# Side-chain changes in a minibinder against PhoU

The target is PhoU, an accessory protein of the phosphate-specific transport system, from Actinomycetes. The site is a mostly helical surface with a short loop, where nonpolar side chains lie among charged ones.

Target sequence: MGRDSYDEQLDRLTGVLATMSRGASAAIRGASVALLDVDRGAAEAVLVGDAVLDGQRADVEALIPQVLVRHQPVASDLRLVLCALRIASDLERMGDLAVHVAKIVLMRHPVGVVPEPAVPLMTAMADAAARIADKTAVVLATRDRLDAMQLGLDDDEVDAAQERLLSMLVSAWPYGVESAIDLALVGRYYERYADHAVNVARQVVYLVTGTIRL

Starting binder, 68 residues: MITEQERKDRVELIELALEIFDRVLDGESYNSKEVKKLRSRFLEVARRIGEKKPLEPVGKDHEDILNQ

In silico complex, binder last:
């Protein structure tokens, strides 16, 4: 097995991760459509798509020991192989969080989860999560520290939106405690989605720099 | 208008829901000792604020996923 076969396996690892990032993006966008448009079909599609991400994580898990044993990678290639498990785990968890959004939508359907006063805030949160998802794919492709920093700015936006949401829910919220809990959970799902994307970006910076700190 | 106590109760209820979810997402059993305590407190606070409509258990669908 020569250097070309090694390069092919490293390309396969990075290709699976890139495909997973697009899947995690599709999942959160579909969940956001389901949430904001009260769309059962979009929610069901998110649930169907989740198994693909789990399988892709398993493919990464199966490939990495083979690369380590057969090729003994060094330097940035070793860091790629060691980071790939963590990145795949974060991407699969991003898909799982989108499933949780879709499940709340299905649980309440045909009643909408998001009442009109919360629509602007939930729309802003969904839009920030979608940008984070797109930037995750960019960070994986470019391995650029500045791209990773830009993703972090969108994470701040999700965090700020979650804080505003919780403030709204604990004040004179007229839609009942069940509605407040539903929205608090949805907001937490978006927040955790963004947190996992930040972890992907952190792993990519470690891949490039060899340090844990950014 | 709600009282300061009602606002504090709503804050506690939401924080309990989020704590239950975070623990279960991070791998803790929905039926663990600590999660059961949080669930009991959640129901106590919900009853105190007078919510009659049944609340679905926080993390029920998540528990089903984790127990598969």
């Amino acid at each position: 097995m020569g250097r070309d076969s090694y390069d092919e396996q490293l390309d396969r690892l990075t290709g699976v991760l890139a495909t997973m990032s697009r899947g995690a993006s599709a999942a959160i966008r579909g969940a956001s459509v389901a949430l904001l448009d009260v769309d059962r079909g979009a929610a069901e599609a998110v649930l169907v798509g989740d198994a693909v991400l789990d399988g892709q994580r398993a493919d990464v898990e199966a490939l990495i020991p083979q690369v380590l044993v057969r090729h003994q990678p060094v330097a940035s290639d070793l860091r790629l192989v060691l980071c790939a498990l963590r990145i795949a785990s974060d991407l699969e968890r991003m898909g799982d969080l989108a499933v949780h959004v879709a499940k709340i939508v299905l649980m309440r359907h045909p009643v909408g989860v998001v009442p009109e006063p919360a629509v602007p805030l939930m729309t802003a949160m969904a839009d920030a999560a979608a940008r984070i998802a797109d930037k995750t794919a960019v960070v994986l492709a470019t391995r650029d520290r500045l791209d990773a920093m830009q993703l972090g700015l969108d994470d701040d936006e999700v965090d700020a939106a979650q804080e505003r949401l919780l403030s709204m829910l604990v004040s004179a919220w007229p839609y009942g405690v069940e509605s407040a809990i539903d929205l608090a959970l949805v907001g937490r799902y978006y927040e955790r989605y963004a947190d996992h994307a930040v972890n992907v970006a952190r792993q990519v910076v470690y891949l490039v720099t060899g340090t844990i700190r950014l | 208008m709600i009282t300061e106590q009602e606002r504090k109760d709503r804050v506690e209820l939401i924080e309990l829901a989020l704590e239950i979810f975070d623990r279960v997402l991070d791998g803790e059993s929905y039926n663990s000792k600590e999660v059961k305590k949080l669930r009991s407190r959640f129901l106590e606070v919900a009853r105190r604020i007078g919510e009659k409509k049944p609340l679905e258990p926080v993390g029920k669908d998540h528990e089903d996923i984790l127990n598969q």

All structures and binding effects described here are computed rather than measured.

At the start, the binder's first helix lies along target Leu169, Val170, Ile181 and Leu185 and reaches target Arg188 and Arg192. Its second helix and the following loop meet target Val177 and Ile181, and the loop continues to target His100 and Lys103. Each variant changes the running best, initially this starting binder, and is compared with it.

## 1. A17W and I65K

What do A17W, in the first helix, and I65K, near the binder's end, do together?

The pair is predicted to be deleterious. Binder Ala17 originally sits against target Ile181, and binder Ile65 against target His100 and Lys103. The variant has no reliable modelled placement. Tryptophan may crowd a tight space, or the new lysine may repel target Lys103.

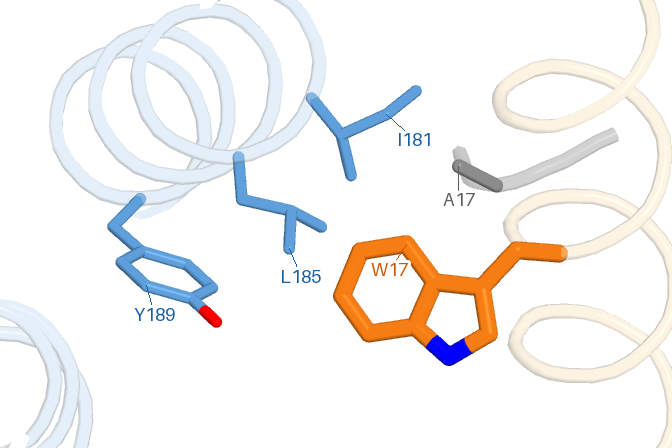
A17W overlaid on the earlier pose near target Ile181, Leu185 and Tyr189, with the old side chain gray, the new one orange and target residues blue. Only one of the repeated predictions is pictured each time, with dashes for its possible hydrogen bonds; the text follows the consensus of the predictions, so the two can differ.

## 2. I2L and L13R

How does the binder fare with I2L in its opening loop and L13R in its first helix?

It underperforms in silico. Beforehand, binder Ile2 touches target Ser171, and binder Leu13 covers target Val177 and Ile181. The new arrangement is uncertain. Placing a charge on that nonpolar patch is a plausible cost, though neither change is tested alone.

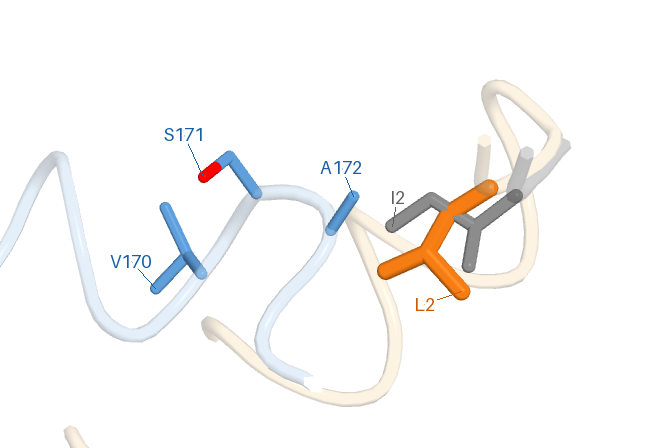
I2L overlaid on the earlier pose beside target Val170, Ser171 and Ala172.

## 3. L13V

What happens with L13V alone?

The change is predicted to be neutral and is not kept. The shorter valine loses target Ile181 and only grazes target Val177, while binder Asp61 gains contact with target Met107. Leucine's full reach appears dispensable in this design.

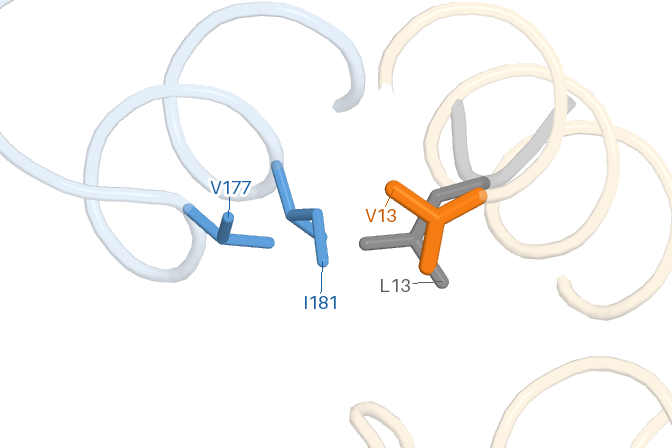
L13V with target Val177 and Ile181.

## 4. I14V

One residue along the helix, what is the effect of I14V?

This variant is expected to be a weaker binder. Binder Ile14 rests against target Leu169, and with valine no dependable complex emerges. Since only one carbon is removed, the position seems to need a close fit.

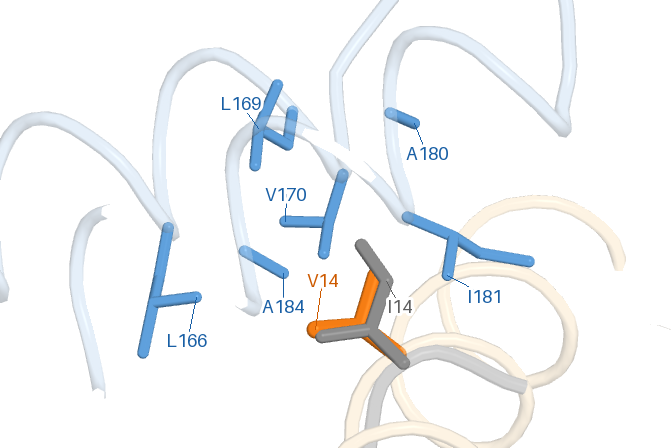
I14V among target Leu166, Leu169, Val170, Ala180, Ile181 and Ala184.

## 5. I2M and D22W

What follows from pairing I2M with D22W, farther along the first helix?

The combination is predicted to be damaging. Binder Ile2 starts beside target Ser171, and binder Asp22 forms salt bridges with target Arg188 and Arg192. The variant's contacts cannot be assigned, but tryptophan cannot supply that negative charge, which may explain the loss.

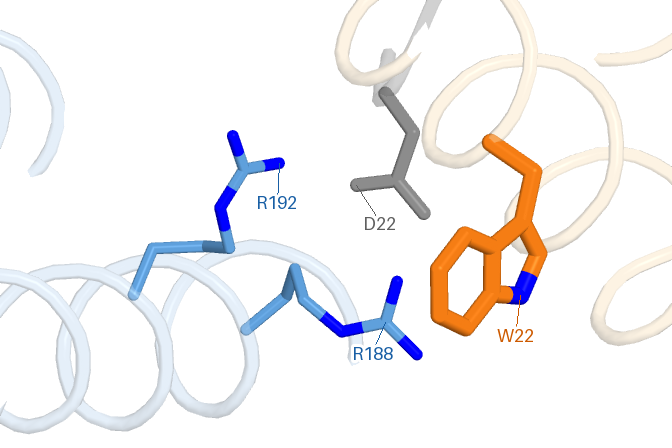
D22W overlaid on the earlier pose beside target Arg188 and Arg192.

## 6. I14Y

How does the aromatic change I14Y compare with the running best?

It underperforms in silico. The contact between binder Ile14 and target Leu169 gives way to an uncertain placement. Tyrosine's broad ring and polar hydroxyl probably suit this nonpolar hollow less well than isoleucine does.

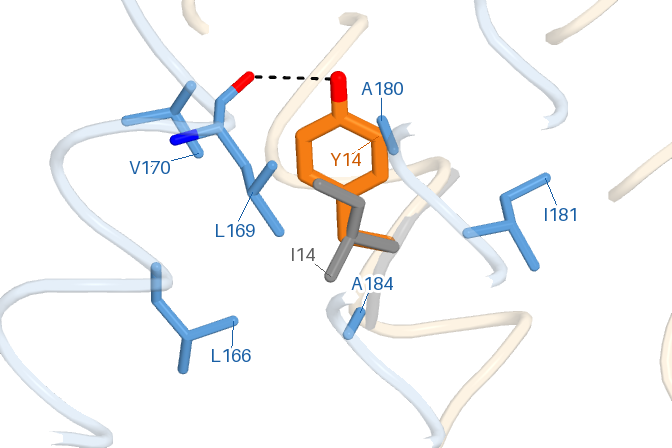
I14Y among target Leu166, Leu169, Val170, Ala180, Ile181 and Ala184.

## 7. F42V and D61S

What comes of F42V in the second helix together with D61S in the closing loop?

The pair is predicted to be tolerated, without gain, and is not carried forward. Binder Val42 loses phenylalanine's contact with target Ile181, and binder residue 61 trades a light touch on target His100 and Lys103 for one on Met107. Binder Ile14 moves from target Leu169 to Ala180 and Ala184, an adjustment that may compensate.

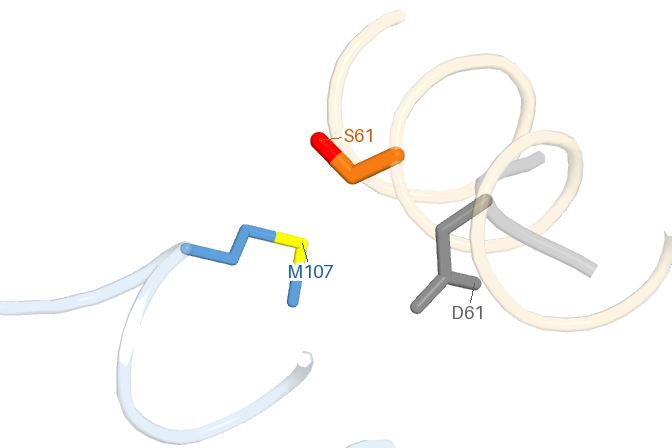
D61S near target Met107, with the old binder overlaid on the new pose.

## 8. L25E and H62S

What results from L25E, late in the first helix, with H62S in the closing loop?

The variant is expected to bind more weakly. Binder Leu25 originally leans on target Arg192, while binder His62 brushes target His100. Glutamate near arginine looks reasonable, but there is no trustworthy model of the new complex, and the old contacts do not explain the result.

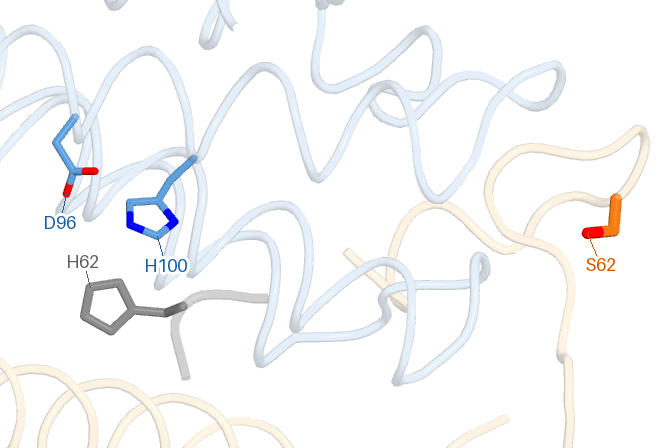
H62S overlaid on the earlier pose near target Asp96 and His100.

## 9. I2W and I14W

How does the binder respond to I2W and I14W?

Together they are predicted to be deleterious. The isoleucines that meet target Ser171 and Leu169 are gone, and no convincing arrangement replaces theirs. Binder position 14 is the likelier cause, since both a smaller and a larger residue underperform there alone.

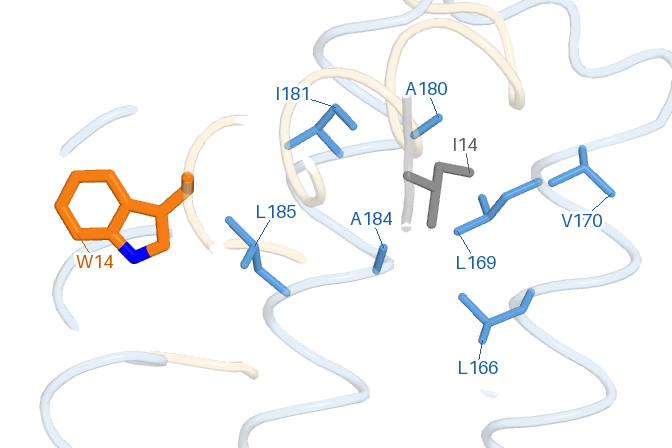
I14W overlaid on the earlier pose among target residues including Leu169, Ile181 and Ala184.

## 10. L25D and L55R

What is the effect of L25D in the first helix with L55R in the closing loop?

This variant outperforms by a large margin in silico and becomes the running best. Where leucine simply lay against target Arg192, binder Asp25 forms salt bridges with target Arg93 and Arg192, plus a backbone hydrogen bond to that Arg93. Binder residue 55 leaves target Val177 and Glu178 to pair with target Asp182, although it also nears the like charge of target Arg108.

The whole binder shifts: its Arg10 gains target Trp173, its Ala17 leaves target Ile181, and its Glu51 approaches target Glu178. The new salt bridges plausibly drive the gain, but neither change is isolated. Given variant 8, an acid at binder position 25 is no guarantee; its length or the accompanying change may matter.

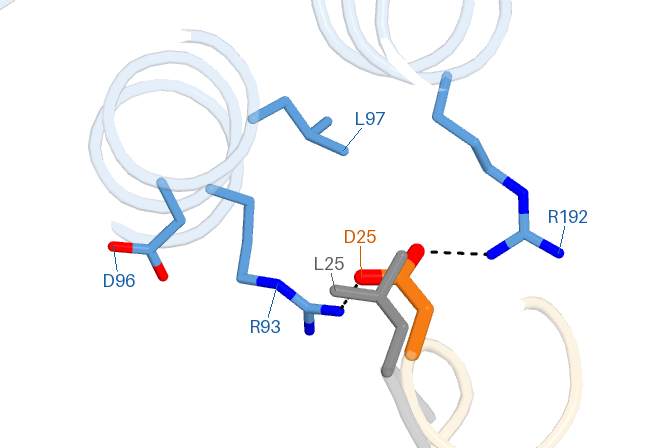
L25D with target Arg93, Asp96, Leu97 and Arg192.

## 11. L13V and D22E

On this new background, what do L13V and D22E do?

They are predicted to be severely damaging. In the running best, binder Leu13 covers target Val177 and Ile181, and binder Asp22 bridges target Arg188 and Arg192. The variant cannot be placed reliably. Glutamate's extra length may upset the bridges, although L13V, neutral earlier, could matter more in the shifted pose.

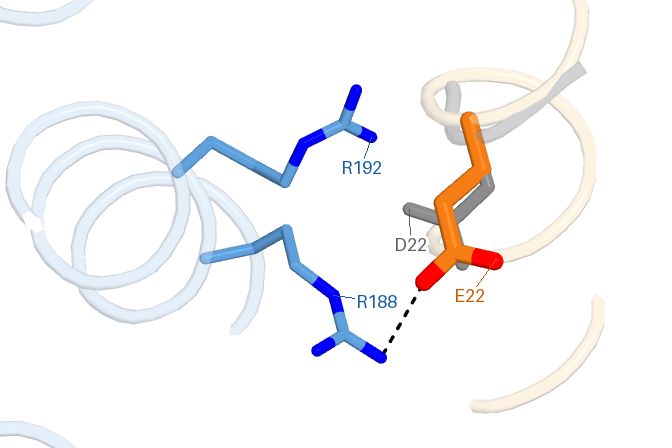
D22E with target Arg188 and Arg192.

## 12. I2E

Does I2E, a charge in the opening loop, make a difference?

It is predicted to be neutral, and the running best stands. Neither side chain holds a steady contact with the target, which fits the result. Some contacts lapse elsewhere, including that of binder Leu13 with target Val177, at no evident cost.

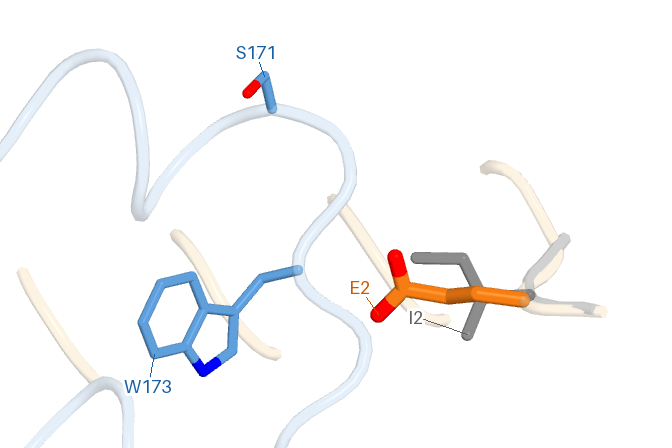
I2E near target Ser171 and Trp173.

## 13. R10Q and H62S

What happens when R10Q, in the first helix, accompanies H62S?

The variant is expected to be a far weaker binder. Binder Arg10 donates hydrogen bonds to the backbone of target Leu169, Ser171 and Trp173 and lies against target Trp173 and Val177, whereas binder His62 has no steady partner. The new pose is unresolved, but a shorter, uncharged glutamine probably cannot maintain that network.

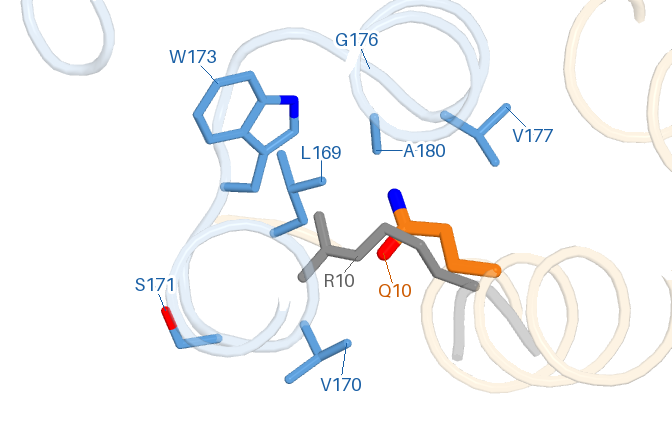
R10Q overlaid on the earlier pose near target residues including Leu169, Ser171, Trp173 and Val177.

## 14. E51I

How does E51I, just after the second helix, affect the design?

The change is predicted to be beneficial and joins the running best. Binder Glu51 touches target Val177 but sits near the negative charge of target Glu178. Isoleucine keeps the nonpolar contact and presumably relieves the repulsion. The gain comes even though binder Arg10 loses its hold on target Trp173.

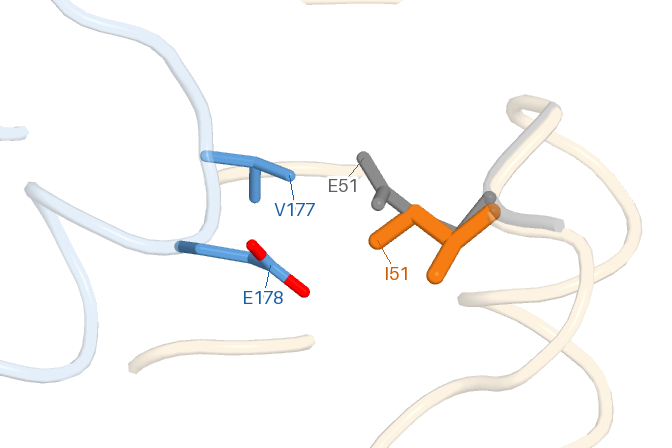
E51I with target Val177 and Glu178.

## 15. R55L and H62S

What is the result of R55L, which restores the starting leucine, together with H62S?

The pair is predicted to be neutral and is not kept. Binder Leu55 gives up the salt bridge to target Asp182, but avoids the like charge of target Arg108 and nestles against target Ile104, Met107, Asp182 and Leu185. Binder residue 62 still has no steady partner.

This tolerance suggests, without proving it, that L25D matters more in variant 10 and that R10Q causes the loss in variant 13.

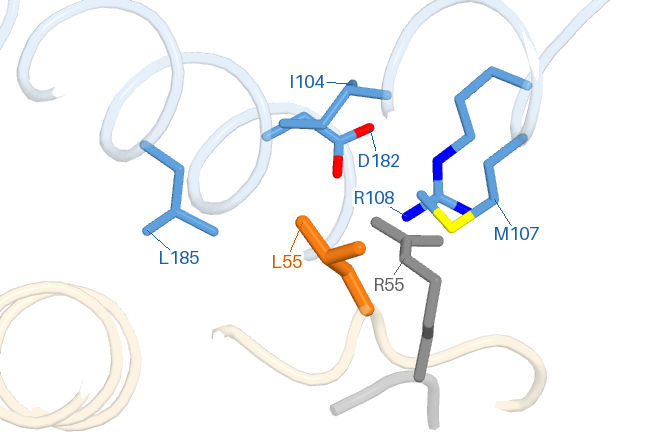
R55L near target Ile104, Met107, Arg108, Asp182 and Leu185, with the old binder overlaid on the new pose.

## 16. I2E and E56I

What do I2E and the closing-loop change E56I do in combination?

They are predicted to be advantageous, and both enter the running best. Neither position has a steady contact beforehand. Now binder Ile56 rests on target Leu185, while binder Glu2 only skims target Ser171. Binder Pro57 also gains target His100 and Lys103, and binder Arg10 regains target Trp173. Since I2E alone is neutral on an earlier background, the nonpolar contact from E56I is the likelier source of the gain.

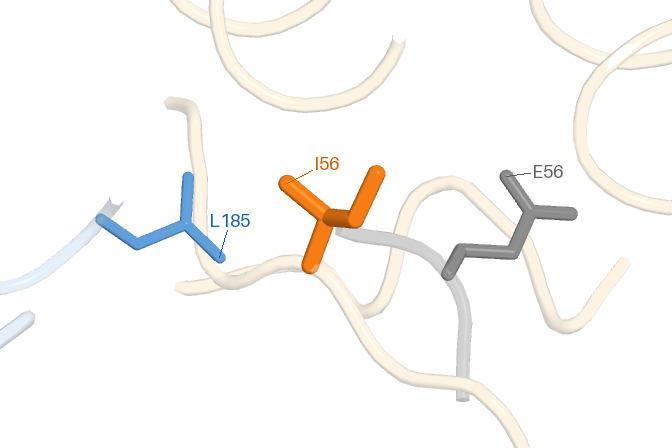
E56I beside target Leu185, with the old binder overlaid on the new pose.

## 17. H62V

How does the closing loop take H62V?

The change is predicted to be tolerated, leaving the running best in place. Unlike histidine, binder Val62 reaches target Lys103. Elsewhere, binder Phe21 trades target Leu97 for His100, binder Pro57 gains target Ile181 and Leu185, and binder Ile51 loses target Val177. Gains and losses may roughly cancel.

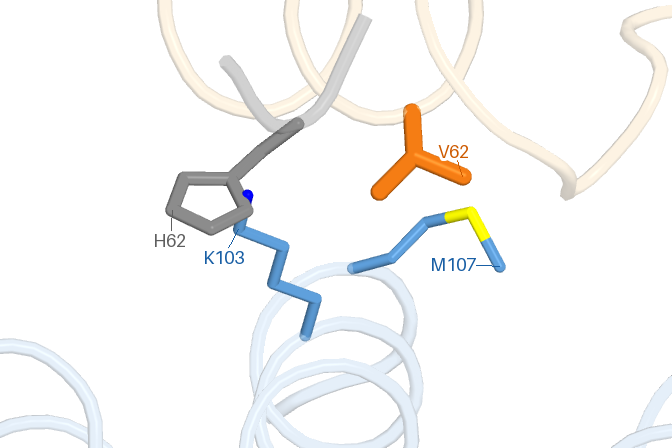
H62V near target Lys103 and Met107, with the old binder overlaid on the new pose.

## 18. R10K and P57W

What follows from R10K in the first helix and P57W in the closing loop?

The variant performs about the same in silico and is not adopted. Binder Lys10 preserves the hydrogen bonds to the backbone of target Leu169 and Ser171, suggesting that another long, positive donor can serve. Binder Trp57 keeps much of proline's footprint and adds a hydrogen bond to target His100. Binder Ile14 loses target Leu169 and Ala184, however, which may offset any benefit.

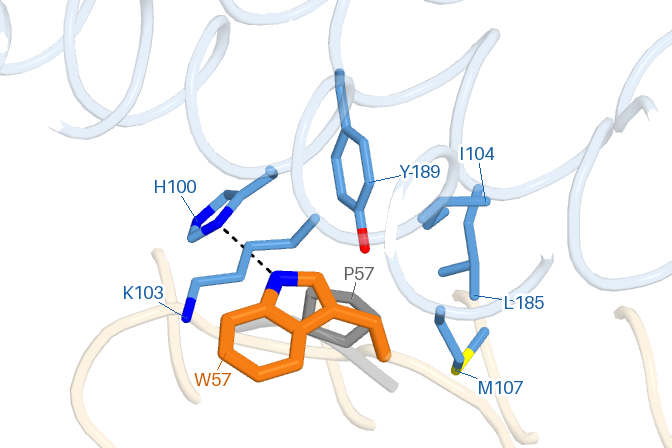
P57W with target His100, Lys103, Ile104, Met107, Leu185 and Tyr189.

## What the predictions favor

The best design overall is variant 16, which carries I2E, L25D, E51I, L55R and E56I and is expected to be a far stronger binder than the start.

Final sequence: METEQERKDRVELIELALEIFDRVDDGESYNSKEVKKLRSRFLEVARRIGIKKPRIPVGKDHEDILNQ

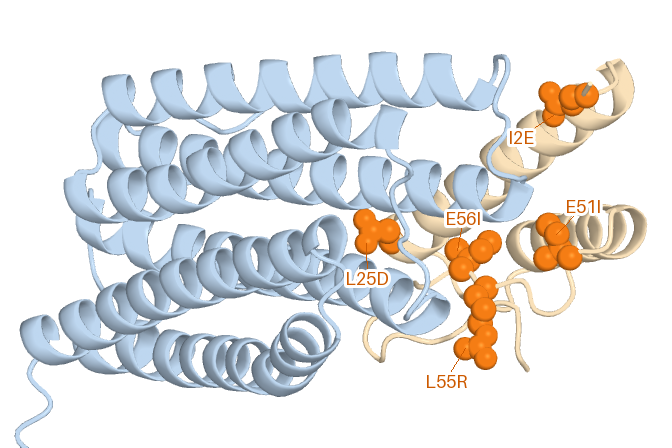
The final complex, with the target pale blue, the binder pale orange and the side chains that differ from the start as orange spheres.

The predictions favor a first helix with a nonpolar middle and charged ends. In the middle, binder Ile14, Leu18 and Phe21 cover the surface around target Leu169, Ala184, Leu185 and Tyr189, and isoleucine is the best residue tried at position 14. At one end, binder position 10 appears to need a long, positive donor, arginine or lysine, for the backbone of target Leu169 and Ser171. At the other, binder aspartates 22, 25 and 26 meet the cluster of target Arg93, Arg188 and Arg192.

In the closing loop, the predictions favor nonpolar side chains at binder position 51, beside target Val177 and Glu178, and probably at 56, against target Leu185. Binder positions 2, 42, 55, 57, 61 and 62 appear more permissive.

They argue against shrinking or enlarging binder Ile14 and against an acid beside target Glu178. Less directly, because the evidence comes from paired changes, they also disfavor glutamine at binder position 10, arginine at 13, great bulk at 17, and longer side chains in place of the aspartates at 22 and 25.